Scientist: How does a nanobody grip a small, disulfide-rich surface made mostly of loops, where charges and exposed backbone sit beside hydrophobic side chains? That is the problem with Pi-hexatoxin-Hi1a, from the spider Hadronyche infensa.

The target sequence is NECIRKWLSCVDRKNDCCEGLECYKRRHSFEVCVPIPGFCLVKWKQCDGRERDCCAGLECWKRSGNKSSVCAPIT

The starting nanobody is QVQLQESGGGLVQPGGSLRLSCAASGFTHSIKYERWYRQAPGEEREFVAFIQTKDGQTNYADSVKGRFTISRDNGKNTLYLQMNSLKPEDTAVYFCVANYSKSYSSWGQGTQVTVSS

The predicted pose of the binder on its target:
């Protein structure tokens, strides 16, 4: 059940793009998962691998002793 | 499925204001994100504004920041775009888009906004 990451093919899995991505058919090409324009990760959402995607006013904060990072308010 | 219907477009003079509405029907409790796009004749579609349904977080294209406001009335399942300080460059057909469930999306039919003297 792994979601399809950015720029990867979604031809047979049009509904399986990761959050913030949508399956888009480029001219003369396969459908691929592309960023939804304007999308951002809200407060406390996991941001590992997507550190730049937190909404304005948030930054991707790496928690001590944990693998996951979350979007947290910039202090 | 989610169905979307835009309204509120029209002719307005430069400096004027309009409020667009986008009424959603169908499987509306699954809507995660909503967006406005616009398209002028002969141009590519342009992102305008984005809202997250759950917590109301918004993003805007640089060309409309400070002039346009996206909002949502969850009780009415209606998305709004308040457009102030309109310029001729804002002339376009405006489309609302809803992203729902996993990665489904629905588009409205569009409403024309014309800013002209």
């Amino acid at each position: 059940n792994e979601c399809i990451r950015k720029w990867l093919s979604c031809v047979d899995r049009k509904n399986d793009c990761c959050e913030g991505l949508e399956c888009y058919k480029r001219r003369h090409s396969f459908e691929v998962c592309v960023p939804i324009p304007g999308f951002c990760l809200v407060k406390w959402k996991q941001c590992d691998g997507r550190e730049r995607d937190c909404c304005a006013g948030l930054e991707c904060w790496k928690r001590s002793g944990n693998k996951s990072s979350v979007c947290a308010p910039i202090t | 499925q989610v169905q979307l219907q835009e309204s509120g477009g029209g002719l307005v003079q430069p400096g004027g204001s309009l409020r667009l509405s986008c009424a959603a029907s169908g499987f509306t409790h699954s809507i995660k994100y909503e967006r406005w796009y616009r398209q002028a004749p002969g141009e590519e579609r342009e992102f305008v504004a984005f809202i997250q349904t759950k917590d109301g977080q918004t993003n805007y294209a640089d060309s409309v920041k400070g002039r346009f406001t996206i909002s949502r009335d969850n009780g009415k399942n209606t998305l709004y775009l308040q457009m102030n300080s309109l310029k001729p460059e804002d002339t376009a057909v405006y489309f609302c888009v809803a992203n729902y469930s996993k990665s489904y999306s629905s588009w409205g039919q569009g409403t024309q906004v014309t800013v002209s003297s």

Colleague: Every structure and binding outcome here is computed, with nothing measured in an assay. Numbering is sequential along each chain, not an antibody scheme. Mutations are always in the nanobody, and each variant is compared with the reference, the best design so far.

Scientist: Take R35K/F50Y/Q52G/S103Q. Arg35 forms a salt bridge with target Glu22, Phe50 rests on target Gly38 and Phe39, and Gln52 and Ser103 hydrogen-bond to target backbone. True or false: this variant binds less well?

Colleague: True, predicted binding is far weaker. The model cannot place it reliably, and no single mutation can be blamed.

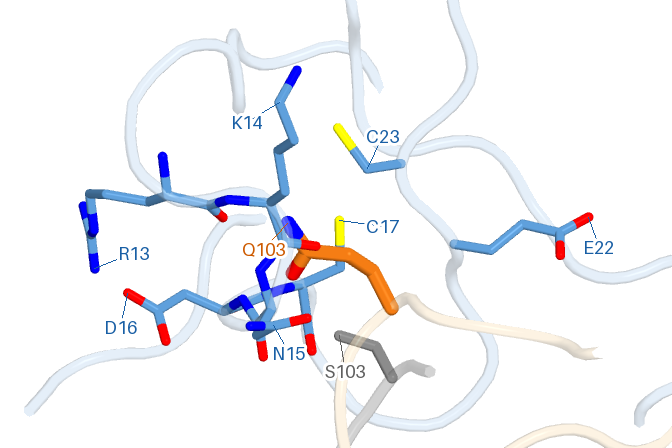
S103Q overlaid on the reference pose near target Asn15, with the old side chain gray, the new one orange and target residues blue. Each close-up shows one of several predicted models, with close polar atoms joined by dashes; a bond that most other predictions lack is treated as absent in the text.

Scientist: What happens with S103G alone? This CDR3 serine hydrogen-bonds to the backbone of target Asn15.

Colleague: Predicted binding weakens, and the pose becomes uncertain. Glycine lacks the hydroxyl and may loosen the loop.

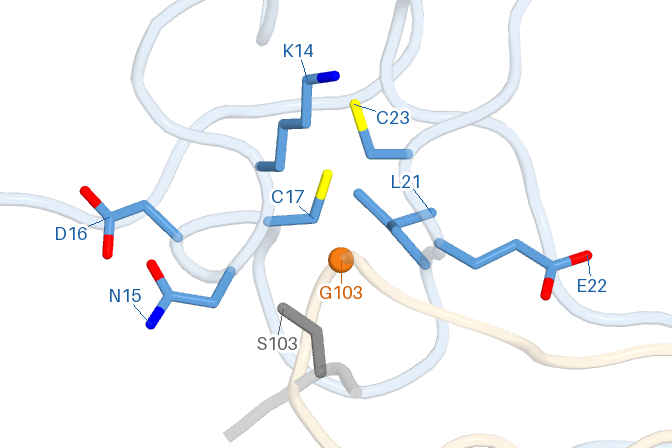
S103G near target Lys14 through Cys17.

Scientist: Is binding worse or better with Y33F/F50W/N59S/Y104G? Tyr33 hydrogen-bonds to target Glu19, Phe50 covers target Phe39, Asn59 bonds to target Gly38's backbone, and Tyr104 to target Asn15.

Colleague: Much worse in the prediction, with no dependable pose. Removing several polar contacts together may be too much.

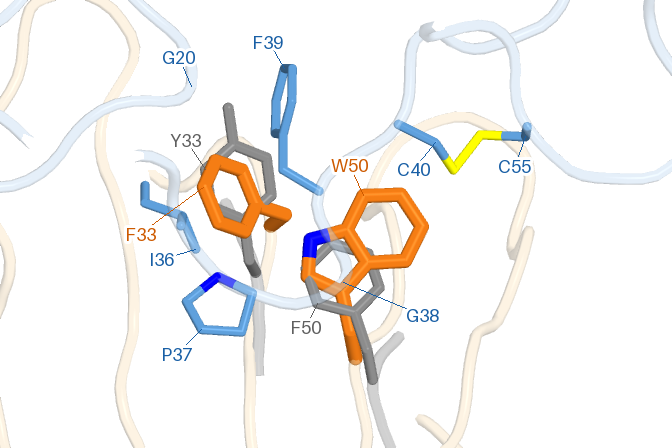
F50W and Y33F near target Ile36 through Cys40.

Scientist: Does Y33I do anything by itself? Tyr33, in CDR1, also lies against target Ile36 and Phe39.

Colleague: Yes, it sharply weakens predicted binding and leaves the placement unresolved. Isoleucine is hydrophobic too, but probably cannot replace the ring's reach and flat face.

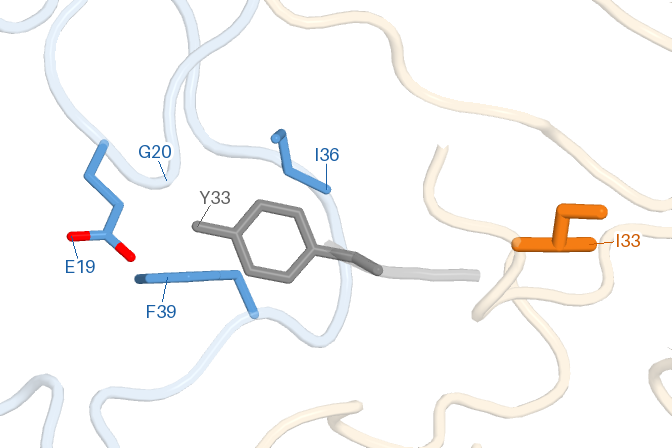
Y33I on the reference pose, near target Glu19, Ile36 and Phe39.

Scientist: Y33L/N59T/Y104L/S105G changes those tyrosines, Asn59 by target Gly38, and Ser105, which grazes target Glu22. True or false: binding suffers?

Colleague: True, severely, says the model, which finds no convincing pose. Leucine offers neither tyrosine's ring nor its hydroxyl, which may contribute.

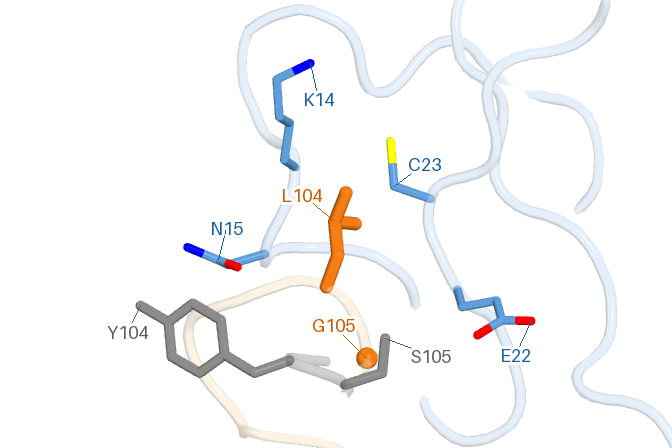
Y104L and S105G on the reference pose, near target Asn15 and Glu22.

Scientist: What happens with just S105D, at that glancing contact with target Glu22?

Colleague: Predicted binding improves, and this becomes the reference. Asp105 sits near Glu22's like charge, so its own contact doesn't explain the gain. Elsewhere, framework Tyr37 and Arg45 engage target Glu22, and framework Glu44 hydrogen-bonds to target Tyr24, while Tyr33 loses its bond to target Glu19. A shifted fit may be responsible.

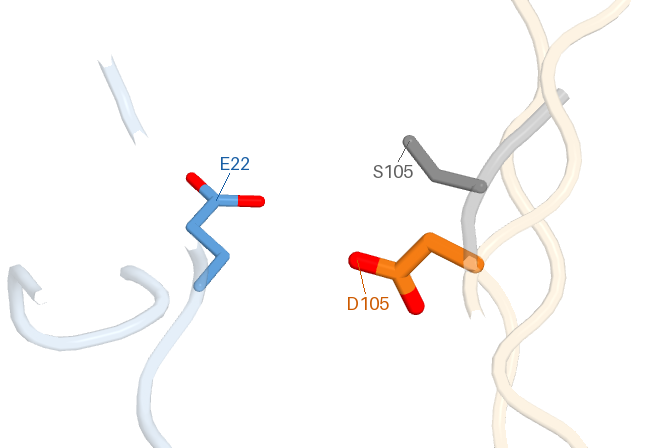
S105D beside target Glu22.

Scientist: Worse or better with F50L/Q52E/S103G/Y104F? Phe50 meets target Phe39, Gln52 meets target Cys40 and Val42, and Ser103 and Tyr104 meet target Asn15.

Colleague: Far worse, as modelled, with no trustworthy pose. S103G already hurt alone, though the others may add to it.

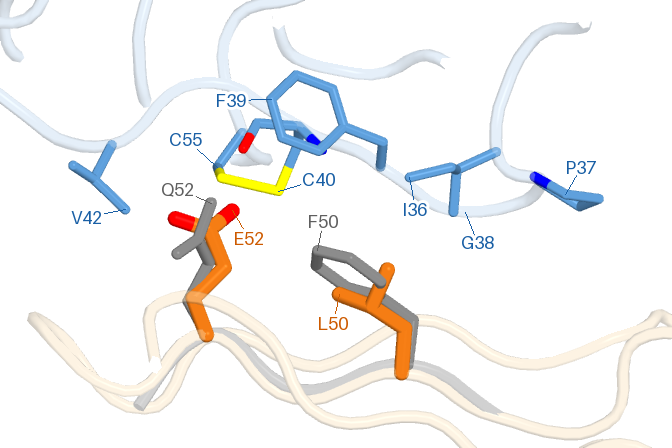
F50L and Q52E on the reference pose, near target Phe39, Cys40 and Val42.

Scientist: Does Y33W/N59G/Y104I/D105K change anything? In order, the old residues sit by target Phe39, Gly38, Asn15 and Glu22.

Colleague: Yes, expected binding falls steeply, and the docking is unclear. Lysine ought to complement target Glu22, but any benefit fails to rescue this combination.

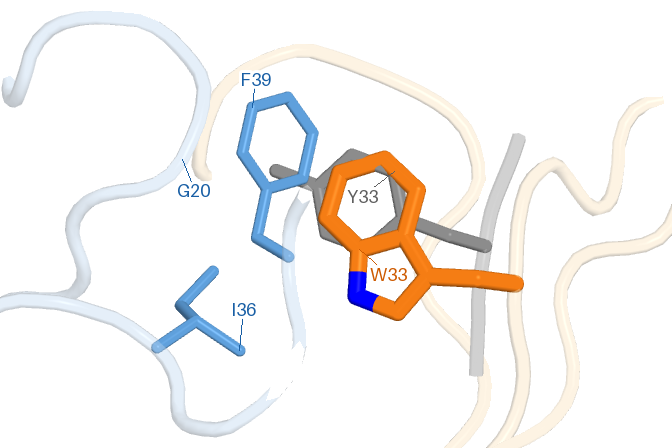
Y33W near target Gly20, Ile36 and Phe39.

Scientist: Y33W/R35P/F50L/Y104F alters the rings on target Phe39 and Asn15, plus the arginine paired with target Glu22. True or false: it binds less well?

Colleague: True, far less well in the model, and without a settled pose. Proline cannot form the salt bridge and may distort the nanobody's strand.

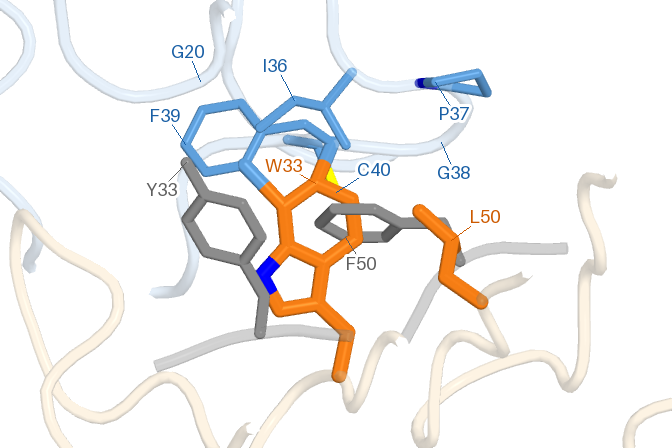
F50L and Y33W near target Ile36 through Cys40.

Scientist: What happens with H29S/Q52G/D55E/K102R? His29 and Lys102 have no lasting target contact, Gln52 bonds to target Cys40's backbone, and Asp55 brushes target Val42.

Colleague: Predicted binding improves greatly, making this the reference, with Asp105 retained. Arg102 forms a salt bridge with target Asp16, bonds to target Asn1's backbone and leans on target Cys3, despite target Arg13's positive charge nearby. Glu55 rests on target Val42 and pairs with target Lys45. Ser29 and Gly52 make no persistent contact.

Lys32 and Tyr33 now engage target Glu19, while Glu44 and Arg45 lose their contacts. The longer reach of Glu55 and Arg102's guanidinium group plausibly help, but the credit cannot be divided.

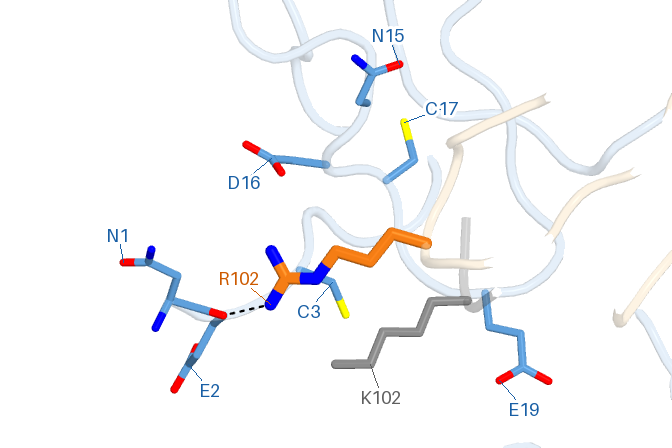
K102R near target Asn1, Cys3 and Asp16.

Scientist: Worse or better with K32R/Y33I/F50H/S103T? Lys32 and Tyr33 hold target Glu19, Phe50 spans target Ile36, Gly38 and Phe39, and Ser103 now bonds along the target backbone from Lys14 to Cys17.

Colleague: Much worse by prediction, with no reliable placement. Y33I was damaging alone, and threonine's extra methyl might crowd that backbone.

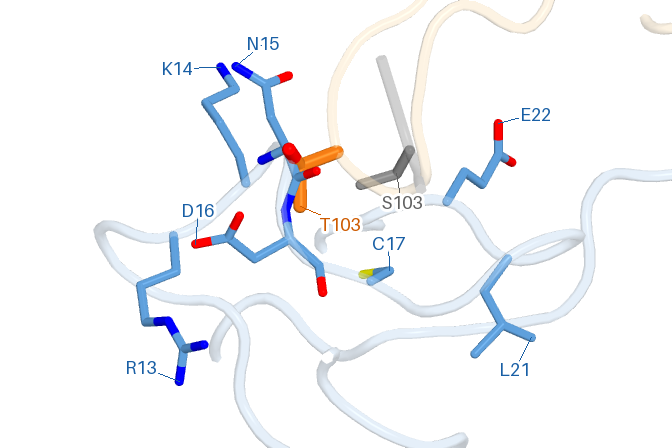
S103T on the reference pose, near target Lys14 through Cys17.

Scientist: Does K32R/Y33V/F50V/N59L matter? These positions meet target Glu19, Phe39 and Gly38.

Colleague: Yes, computed binding drops heavily, and no clear pose emerges. Valines probably leave gaps where the rings were, and leucine's side chain cannot hydrogen-bond.

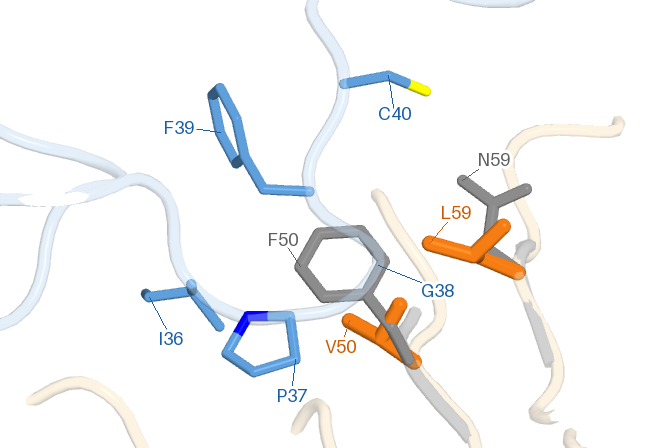
F50V and N59L on the reference pose, near target Gly38 and Phe39.

Scientist: Y33K/F50Y/E55I/S103R replaces the rings on target Phe39, the partner of target Lys45, and the serine against target Asn15 and Cys17. True or false: binding declines?

Colleague: True, the predicted decline is large, and the pose is doubtful. Arginine may be too bulky for the serine's spot, among other possible causes.

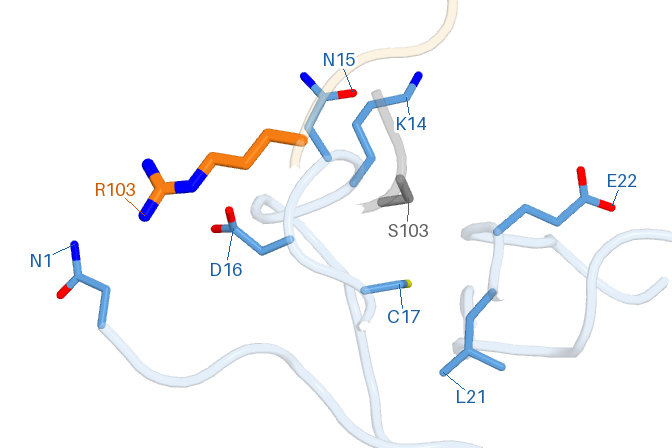
S103R on the reference pose, near target Asn15, Asp16 and Cys17.

Scientist: What happens with R35L/F50L/E55Q/Y104W? Arg35 and Glu55 pair with target Glu22 and Lys45, while Phe50 and Tyr104 touch target Phe39 and Asn15.

Colleague: Modelled binding gets far weaker, with the orientation undetermined. Neutralizing those salt bridges is a plausible contributor.

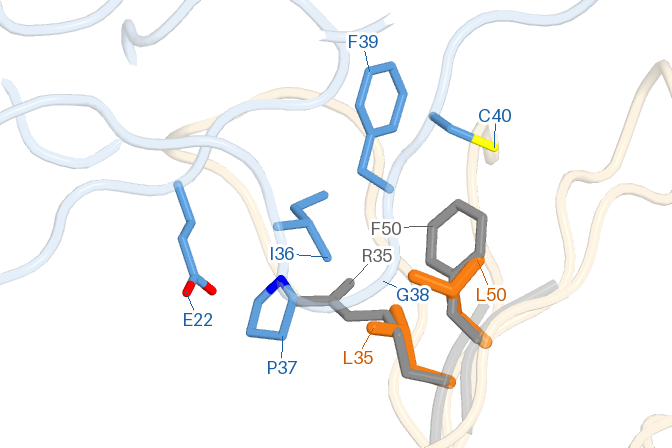
F50L and R35L on the reference pose, near target Glu22, Ile36 and Phe39.

Scientist: Worse or better with K54G/E55D/Q57V/Y104R? Lys54 has no stable contact, Glu55 reaches target Lys45, and Tyr104 touches target Asn15. Gln57 bonds to target Cys40's backbone and also lies against target Val42 and Cys55.

Colleague: Far worse in the prediction, though there is a pose to inspect. Asp55 keeps target Val42 but loses the salt bridge, and Val57 only skims its neighbors. Arg104 still touches target Asn15, Gly54 stays uninvolved, and Lys32 loses its bridge to target Glu19. The shorter CDR2 side chains seem to lack reach.

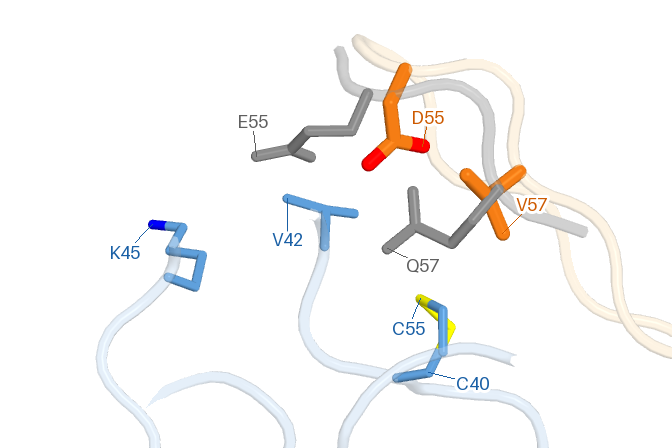
Q57V and E55D near target Cys40, Val42, Lys45 and Cys55.

Scientist: Does N99G do anything? Asn99, in CDR3, makes no consistent contact with the target.

Colleague: Yes, it greatly weakens predicted binding and leaves the pose in doubt. Contacts don't explain that; perhaps Asn99 supports the loop's shape.

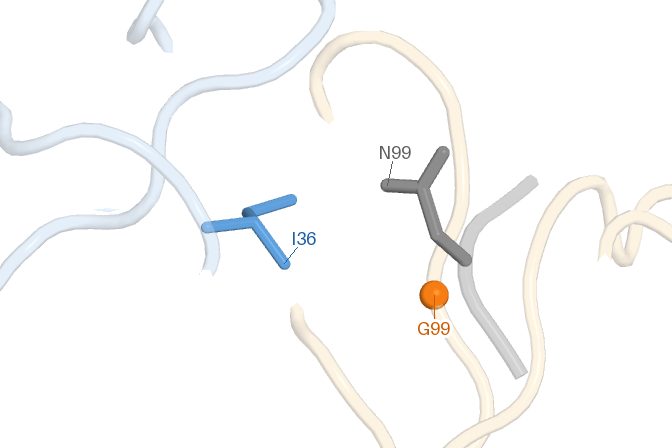
N99G near target Ile36.

Scientist: R102Q replaces the arginine on target Asn1, Cys3 and Asp16. True or false: binding falls below the reference?

Colleague: True, far below in the model. Gln102 bonds to target Cys17's backbone instead. Lys32 also loses its salt bridge, and Ser103 its backbone-to-backbone bond with target Asn15. Arginine's charge and reach appear to anchor this whole region.

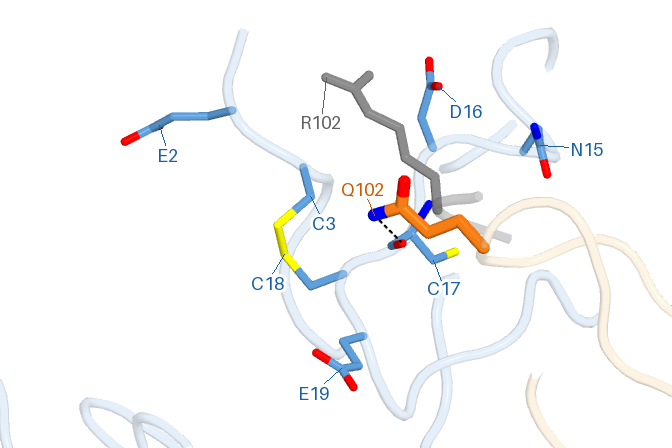
R102Q near target Cys3, Asp16 and Cys17.

Scientist: What happens with Q57V alone, where glutamine meets target Cys40, Val42 and Cys55?

Colleague: Predicted binding gets much weaker, with no secure placement. Short, branched valine probably can supply neither the hydrogen bond nor the same packing.

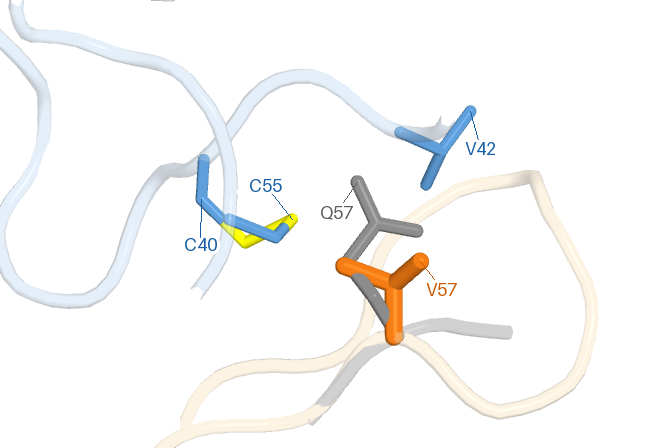
Q57V on the reference pose, near target Cys40, Val42 and Cys55.

Scientist: Which design comes out best overall?

Colleague: The one carrying H29S/Q52G/D55E/K102R/S105D. It is predicted to bind far better than the start, although confidence in its interface is only moderate.

Its sequence is QVQLQESGGGLVQPGGSLRLSCAASGFTSSIKYERWYRQAPGEEREFVAFIGTKEGQTNYADSVKGRFTISRDNGKNTLYLQMNSLKPEDTAVYFCVANYSRSYDSWGQGTQVTVSS

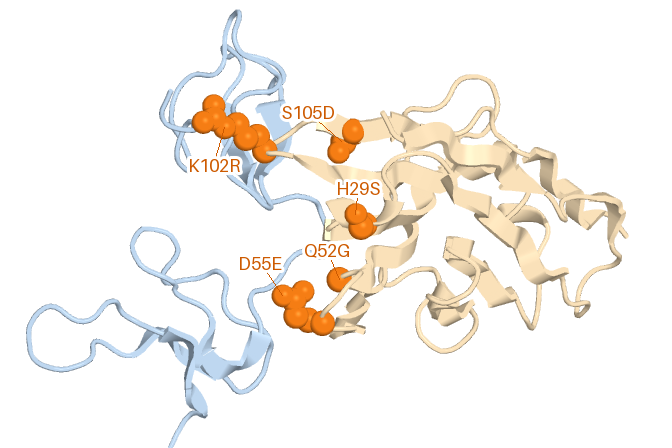
The final complex, with the target pale blue, the nanobody pale orange and side chains that differ from the start as orange spheres.

Scientist: So what does this target want from a binder?

Colleague: The predictions favor long, positive Arg102 against target Asp16, small, polar Ser103 along the neighboring target backbone, Tyr33's ring against target Glu19 and Phe39, and Gln57's amide reaching target Cys40. Single mutations support each of these. They also favor Asn99 and Asp105, for reasons direct contacts don't reveal.

Evidence for the rest comes only from grouped mutations. The favored design pairs Lys32, Arg35 and Glu55 with target Glu19, Glu22 and Lys45, respectively. It lays Phe50 over target Ile36, Gly38 and Phe39, bonds Asn59 to target Gly38's backbone, and rests Tyr104 on target Asn15. The predictions argue against trading the rings for aliphatic side chains, shortening or neutralizing the residues that reach polar partners, and putting glycine at nanobody position 99 or 103.